The target is Spiggin C from Gasterosteus aculeatus.

Target sequence: MTTQRRILAFSLSLASVFGTVELLKTKETQTYTCRTFGSGIVQPFQGESYYVRSDCPFTLTSFNVNQGEYSVTIRRGHNGLLVQVEIVLNNVTTLLQDGHVVVKNKSVSDPCDQKYQHIFKYGIYTRLKSSLLPFSVTWHNVHGRINSLWVTLEYTI

Starting minibinder: DDPARFRKFSVERDGNRYQISIFLERDSDGRPYVPIFIDRIRLDADGKAIGAAQIFQRILTSDEIERLLQ

Predicted structure:
């Protein structure tokens, strides 16, 4: 029996216990999440998971609302790890690269960028959240490298 | 290394499909970590998805996994 099979068995038990408790307390918030990890796997908002094996830019999502651009584009390096993530929220670009977070406006200089998006940490995660849409990007760094990233769309019934 | 890097399981109950996603991943230091998610997918009478919610999220970190394997 491999070490990974022991990890999987424990993970299934843990998910079953926590999932049961959360189901009993289920709220009416609707979320759609796209997830990706260092193996190259992408779990899209809808549909089956697939692997991205290329080091070319790959767009996880892209759309426009009221002339504002929203997108998340990733680029992978060796072993499938994310080496660059470009996040665009209402034409404001945030670049995640080399353990740094750089914010740039594409078309308008806006000294109140924090009114329209916020970056904060909670636990091991960092989240960039839009104030204009229920749209967020969460990622997990290990020694300056992004290992995990997911994009969440939320609305409340 | 386990070639199976992703497991998805589904349980249907009361007009919902509960999907458990377990990812077997390695961090940038080569240490294992395990993202775990549960999504509730609301189904209509024909079994078509009409809504989704993430109801559980946990990453088992490499440190937590190493403790489990002692």
């Amino acid at each position: 029996m491999t070490t990974q099979r022991r990890i999987l068995a424990f993970s299934l038990s843990l998910a079953s216990v926590f999932g049961t408790v959360e189901l009993l307390k289920t709220k009416e918030t609707q979320t759609y999440t796209c997830r990706t990890f260092g193996s190259g796997i992408v779990q899209p908002f809808q549909g089956e998971s697939y692997y991205v094996r290329s080091d070319c830019p790959f767009t996880l999502t892209s759309f426009n609302v009221n002339q504002g651009e929203y997108s998340v584009t990733i680029r992978r390096g060796h072993n499938g790890l994310l080496v660059q993530v470009e996040i665009v929220l209402n034409n404001v670009t945030t670049l995640l690269q080399d353990g740094h977070v750089v914010v740039k406006n594409k078309s308008v200089s806006d000294p109140c960028d924090q009114k329209y998006q916020h970056i904060f940490k909670y636990g091991i995660y960092t989240r960039l959240k839009s104030s204009l849409l229920p749209f967020s990007v969460t990622w997990h760094n290990v020694h300056g490298r992004i290992n995990s990233l997911w994009v969440t769309l939320e609305y409340t019934i | 290394d386990d070639p199976a890097r992703f497991r998805k399981f589904s349980v249907e109950r009361d007009g919902n499909r509960y999907q458990i996603s377990i990812f077997l991943e390695r961090d940038s230091d080569g240490r294992p970590y395990v993202p775990i998610f549960i999504d509730r997918i609301r189904l209509d009478a024909d079994g078509k998805a009409i809504g989704a919610a993430q109801i559980f999220q946990r990453i088992l970190t490499s440190d937590e996994i190493e403790r489990l394997l002692q």

All structures and binding effects here are computed rather than measured, and they could be wrong.

In the first round, how does changing the binder's Arg5 to Met and Leu68 to Met affect affinity?

Result: The variant is predicted to match the starting design closely. Loop residue 5 goes from grazing the target's Ser39 and Tyr51 to grazing Gln4 and Leu8. In the binder's helix, Met68 rests against target Phe10 as leucine did, one greasy side chain standing in for another. The starting design remains the current lead.

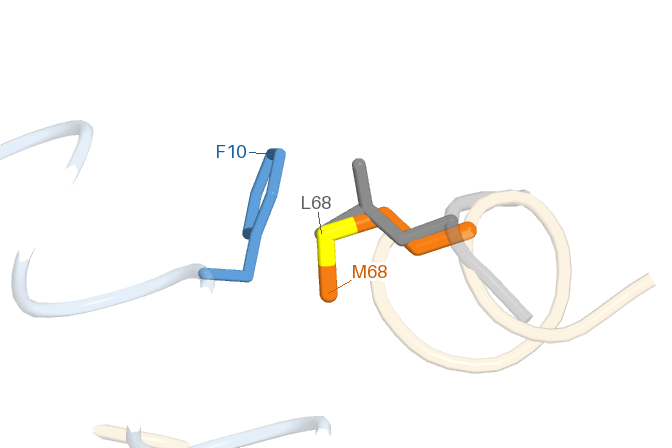
Leu68 to Met beside target Phe10, with the old side chain gray, the new one orange and target residues blue. Here and below, any dashes link polar atoms that lie close in one sampled model; the text counts only contacts that most of the models share.

Would changing the binder's Phe9 to Trp disrupt binding?

Result: No, predicted binding looks undisturbed. On the first strand, Phe9 only brushes target Leu12, while the larger indole packs against both Leu12 and Ala15. There seems to be room for the ring but little reward, and Phe9 stays.

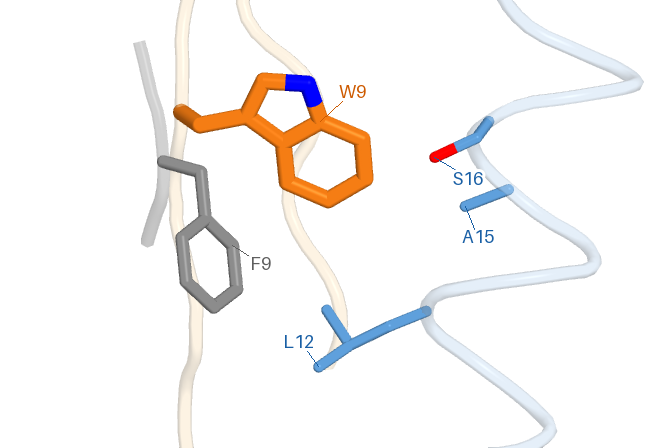
Phe9 to Trp, with target Leu12, Ala15 and Ser16.

Would changing the binder's Ala53 to Asn be expected to raise or lower binding?

Result: Neither; it would likely leave binding unchanged. Ala53, on the fourth strand, sits lightly against target Thr29, Gln30 and Thr31. Asparagine adds a hydrogen bond to the Thr29 backbone, which may only repay the cost of shedding water. It is not adopted.

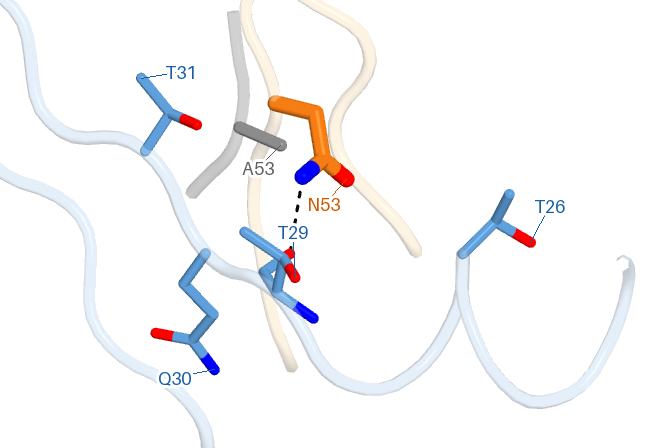
Ala53 to Asn, with target Thr29, Gln30 and Thr31.

Would a binder with Asp2 to Pro and Pro35 to Asp bind better or worse than the current lead?

Result: Worse, by prediction, so both are dropped. Position 2 has no lasting target contact either way. On the third strand, Asp35 still meets target Phe37 and adds a hydrogen bond to Tyr125, which binder Gln57 now also engages. However, binder Tyr33, Gln57 and Ile59 lose hydrogen bonds to target Ser148, Trp150 and Tyr125, respectively. A charge beside an aromatic ring may unsettle this patch, though the substitutions are not tested separately.

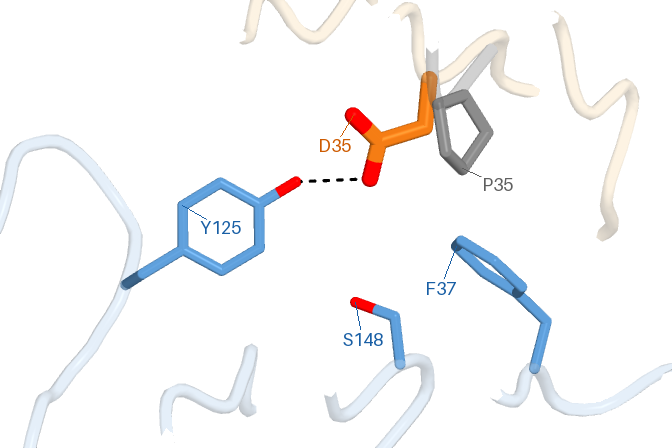
Pro35 to Asp, with target Phe37, Tyr125 and Ser148.

Is changing the binder's Leu68 to Ala and Leu69 to Ile deleterious to binding?

Result: No, the pair is predicted to be neutral. Even alanine reaches target Phe10. Ile69 keeps target Ile7 and trades Thr3 for packing and a backbone hydrogen bond with Arg6. Elsewhere, binder Arg40 gains a salt bridge to target Glu28, and binder Leu60 meets Ser11. The helix end appears forgiving, and the lead is unchanged.

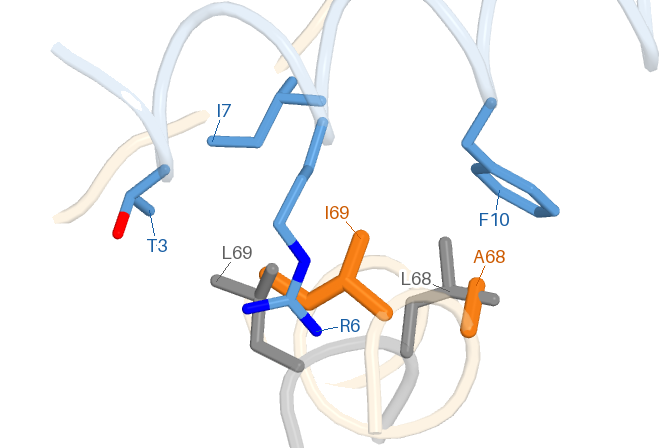
Leu68 to Ala and Leu69 to Ile, with target Thr3, Arg6, Ile7 and Phe10.

How does a binder with Phe6 to Val and Leu69 to Arg compare with the current lead?

Result: Its computed affinity is about the same. On the first strand, the smaller Val6 holds target Ile41 but no longer reaches Ser49. Arg69 gives up packing on target Thr3 and Ile7, and its backbone hydrogen bonds to Arg6. The lost contacts seem dispensable, but neither substitution is kept.

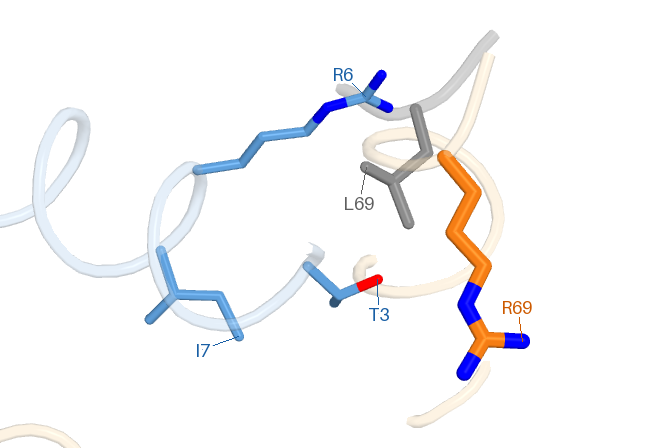
Leu69 to Arg, with target Thr3, Arg6 and Ile7.

Would changing the binder's Glu25 to Trp disrupt binding?

Result: Yes, predicted binding is severely disrupted, and the variant cannot be placed reliably on the target. Glu25, on the second strand, lies against target Phe37 and hydrogen bonds to both the backbone and side chain of Ser39. Tryptophan cannot accept hydrogen bonds as a carboxylate does, and it is probably too bulky for this loop. Glu25 stays.

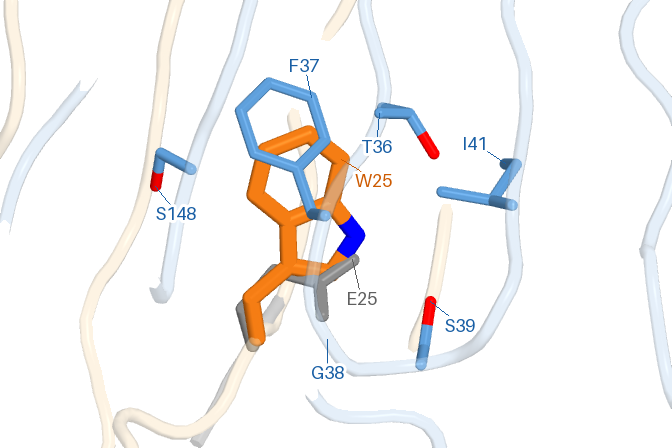
Glu25 to Trp, laid onto the earlier design's pose, with target Phe37, Gly38 and Ser39.

Would changing the binder's Ile38 to Ser be expected to raise or lower binding?

Result: Lower it, most likely by a lot, so Ile38 stays. No dependable pose emerges for the variant. This third-strand isoleucine only skims target Ala15 and Gly19, which hardly explains such a loss. Branched hydrophobic residues favor strands, so serine may weaken the binder's own sheet or the surface it offers the target's helix.

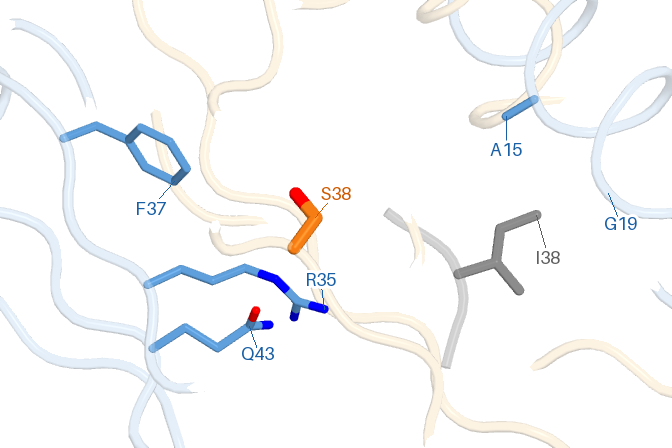
Ile38 to Ser, laid onto the earlier design's pose, with target Ala15 and Gly19.

Would a binder with Asp27 to Asn and Ala52 to Arg bind better or worse than the current lead?

Result: Better, according to the prediction. At the end of the second strand, Asn27 keeps its contact with target Val142 and adds a hydrogen bond to Asn147, something an amide can either donate or accept. On the fourth strand, Arg52 preserves alanine's backbone bonds to target Gln30 and Thr31 and its packing on Tyr32.

Elsewhere, binder Asp1 gains a salt bridge to target Arg53, Tyr33 bonds to the target's Gly38 backbone, and Gln54 meets target Thr33. Binder Ser28 loses its hold on target Val142, Arg145 and Asn147. The credit cannot be divided, and both substitutions enter the current lead.

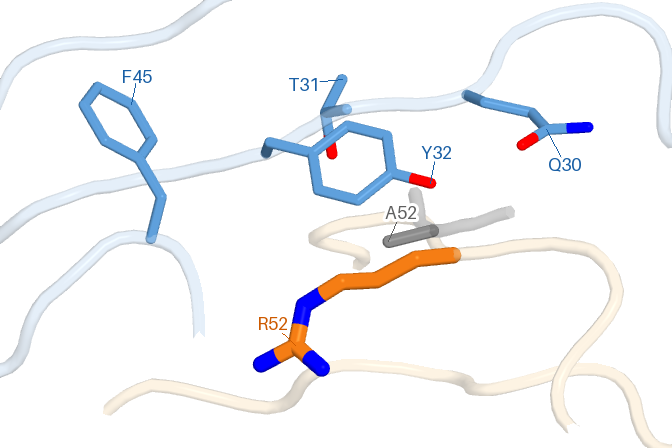
Ala52 to Arg, with target Gln30, Thr31, Tyr32 and Phe45.

Is changing the binder's Asp39 to Tyr and Ile59 to Val deleterious to binding?

Result: Yes, strongly so in the prediction, which finds no trustworthy pose. In the lead, Asp39 on the third strand forms a salt bridge with target Arg35. Ile59 on the fourth packs against target Tyr125, His140 and Trp150, with a backbone bond to Tyr125. Tyrosine removes the charge and valine shortens the hydrophobic reach. Either could be responsible, and both are discarded.

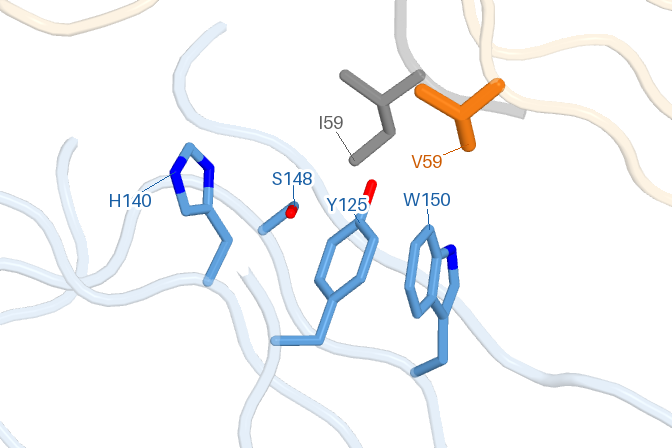
Ile59 to Val, with target Tyr125, His140 and Trp150.

How does a binder with Arg52 to Thr and Phe56 to Tyr compare with the current lead?

Result: The two are predicted to bind about equally. Thr52 loses the packing on target Tyr32 but retains the backbone bonds to Gln30 and Thr31, suggesting that the main chain matters most here at this stage. Farther along the strand, Tyr56 keeps target Phe18 and also reaches Glu22. Neither is carried forward.

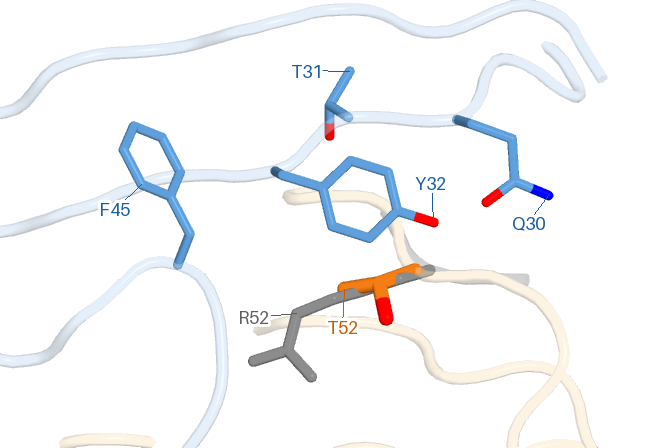
Arg52 to Thr, with target Gln30, Thr31, Tyr32 and Phe45.

Would changing the binder's Ile22 to Leu disrupt binding?

Result: No, the modelled binding holds steady. Ile22, on the second strand, packs against Leu8, Ser11 and Leu12 of the target's helix, whereas leucine keeps only Ser11. The contacts don't explain why this costs nothing, though size and hydrophobicity are conserved. Ile22 stays.

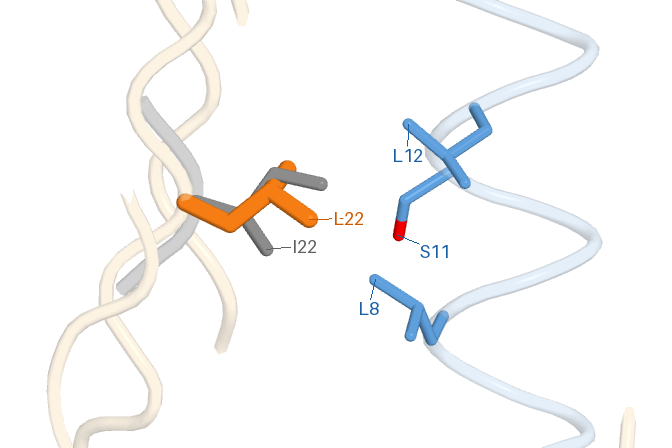
Ile22 to Leu, with target Leu8, Ser11 and Leu12.

Would changing the binder's Arg40 to Met be expected to raise or lower binding?

Result: Lower it sharply, most likely, and no convincing pose is found. Arg40, on the third strand, has only a glancing contact with target Lys27, so direct contacts don't account for this. Its charge may suit the nearby target Glu22 and Glu28, or it may support the binder's own structure. Arg40 is retained.

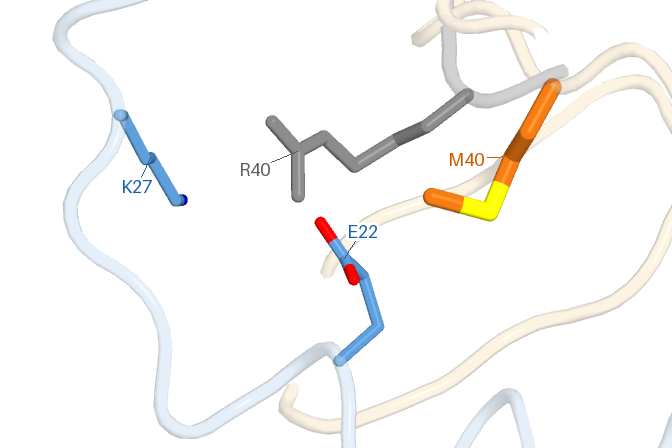
Arg40 to Met, laid onto the earlier design's pose, with target Glu22 and Lys27.

Would a binder with Ser28 to Ala and Ala53 to Ile bind better or worse than the current lead?

Result: It is predicted to bind better. Loop residue 28 remains peripheral, brushing target Leu81 but no longer Arg145. Ile53 turns a faint contact into packing on target Gln30 and Tyr32. Its neighbor Arg52 leaves its backbone bonds to Gln30 and Thr31 to pack on target Gln43 and bond to the Pro44 backbone. Binder Arg42 gains a hydrogen bond to Tyr32, while binder Phe37 loses target Trp150.

Since asparagine at 53 made no difference, hydrophobic bulk is a plausible source of the gain, though Ala28 may contribute. Both join the current lead.

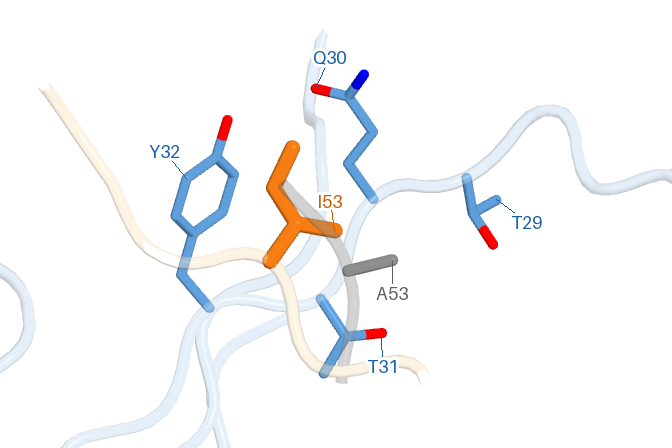
Ala53 to Ile, with target Gln30, Thr31 and Tyr32.

Is changing the binder's Arg40 to Glu and Phe56 to His deleterious to binding?

Result: Yes, predicted binding falls, and both are rejected. Arg40 now grazes target Gln30, while Glu40 makes no persistent contact. His56 meets target Phe18 and Glu22 as phenylalanine does in this lead, but with a more polar ring. Binder Ile38 gains Phe18, and binder Ile55 loses target Leu23. The drop fits a preference for arginine at 40, though histidine may share the blame, and it is unclear why methionine fared even worse.

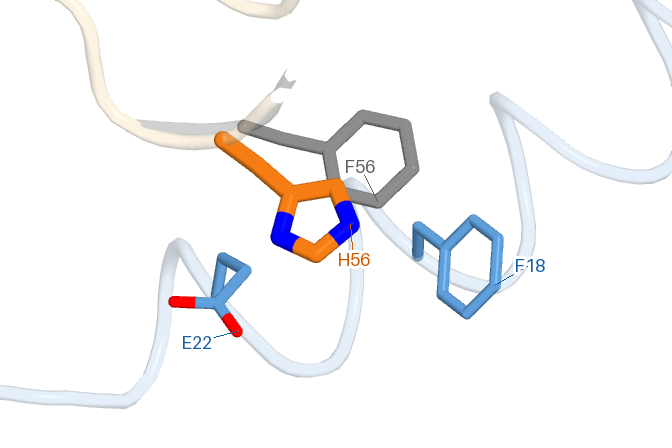
Phe56 to His, with target Phe18 and Glu22.

How does a binder with Gly51 to Ala compare with the current lead?

Result: It outperforms the lead in predicted affinity and takes its place. On the fourth strand, Gly51 makes only slight contact with target Tyr32, Phe45 and Gln46. Alanine's methyl group packs on Tyr32, and binder Ala28 gains contact with target His143. The methyl probably fills a small gap, and replacing glycine may also steady the backbone.

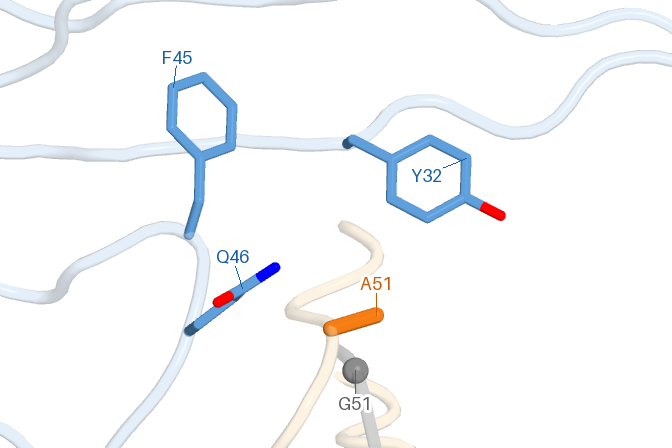
Gly51 to Ala, with target Tyr32, Phe45 and Gln46.

Would changing the binder's Ala51 to Pro and Leu68 to Asn disrupt binding?

Result: No, binding is expected to stay about the same. Pro51 keeps target Tyr32 and adds Gln46, consistent with a site that suits a compact nonpolar residue. Asn68 still touches target Phe10 but loses a backbone bond to Arg6. Among other shifts, the salt bridge to target Glu48 passes from binder Arg17 to Lys8, and binder Ala28 loses target Val142 and His143. Neither substitution is kept.

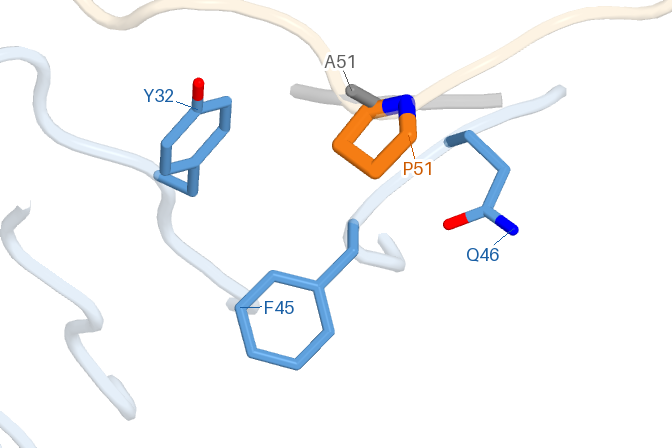
Ala51 to Pro, with target Tyr32, Phe45 and Gln46.

The best design overall carries Asp27 to Asn, Ser28 to Ala, Gly51 to Ala, Ala52 to Arg and Ala53 to Ile. It is predicted to bind far better than the starting design, with a confidently modelled interface.

Final sequence: DDPARFRKFSVERDGNRYQISIFLERNADGRPYVPIFIDRIRLDADGKAIARIQIFQRILTSDEIERLLQ

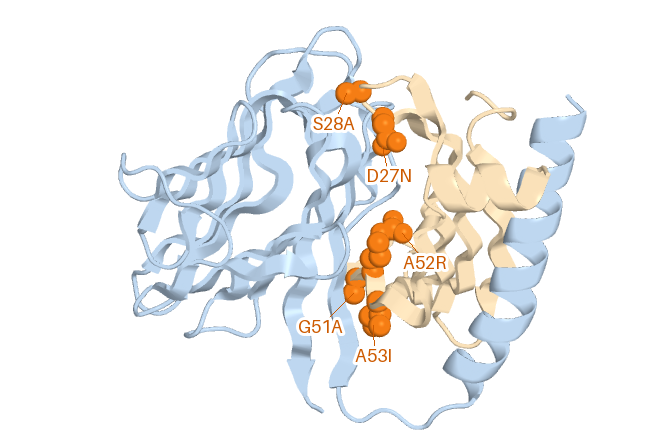
The final complex, with the target pale blue, the binder pale orange and side chains that differ from the start as orange spheres.

For this target, the predictions favor a binder whose fourth strand pairs with the target's backbone, as Arg52 does with Thr33 and Phe45, and Gln54 with Thr31. Beside target Tyr32, they favor a compact nonpolar residue at binder position 51 and probably a larger hydrophobic one at 53. Binder Ile22, Ile38 and Phe56 cover the target's helical face from Leu8 to Gly19, while Phe23, Pro35 and Phe37 gather around target Phe37, and Ile59 meets Trp150.

The polar anchors worth keeping are binder Glu25 at target Ser39 and probably Asp39 opposite Arg35. Arg40 also appears important despite its sparse contacts. The predictions argue against a bulky aromatic at 25, a small polar residue at 38 and loss of the positive charge at 40. Less certainly, because they came in pairs, they disfavor Asp35, Tyr39, His56 and Val59. Binder positions 68 and 69 accept varied side chains and appear to offer little to gain.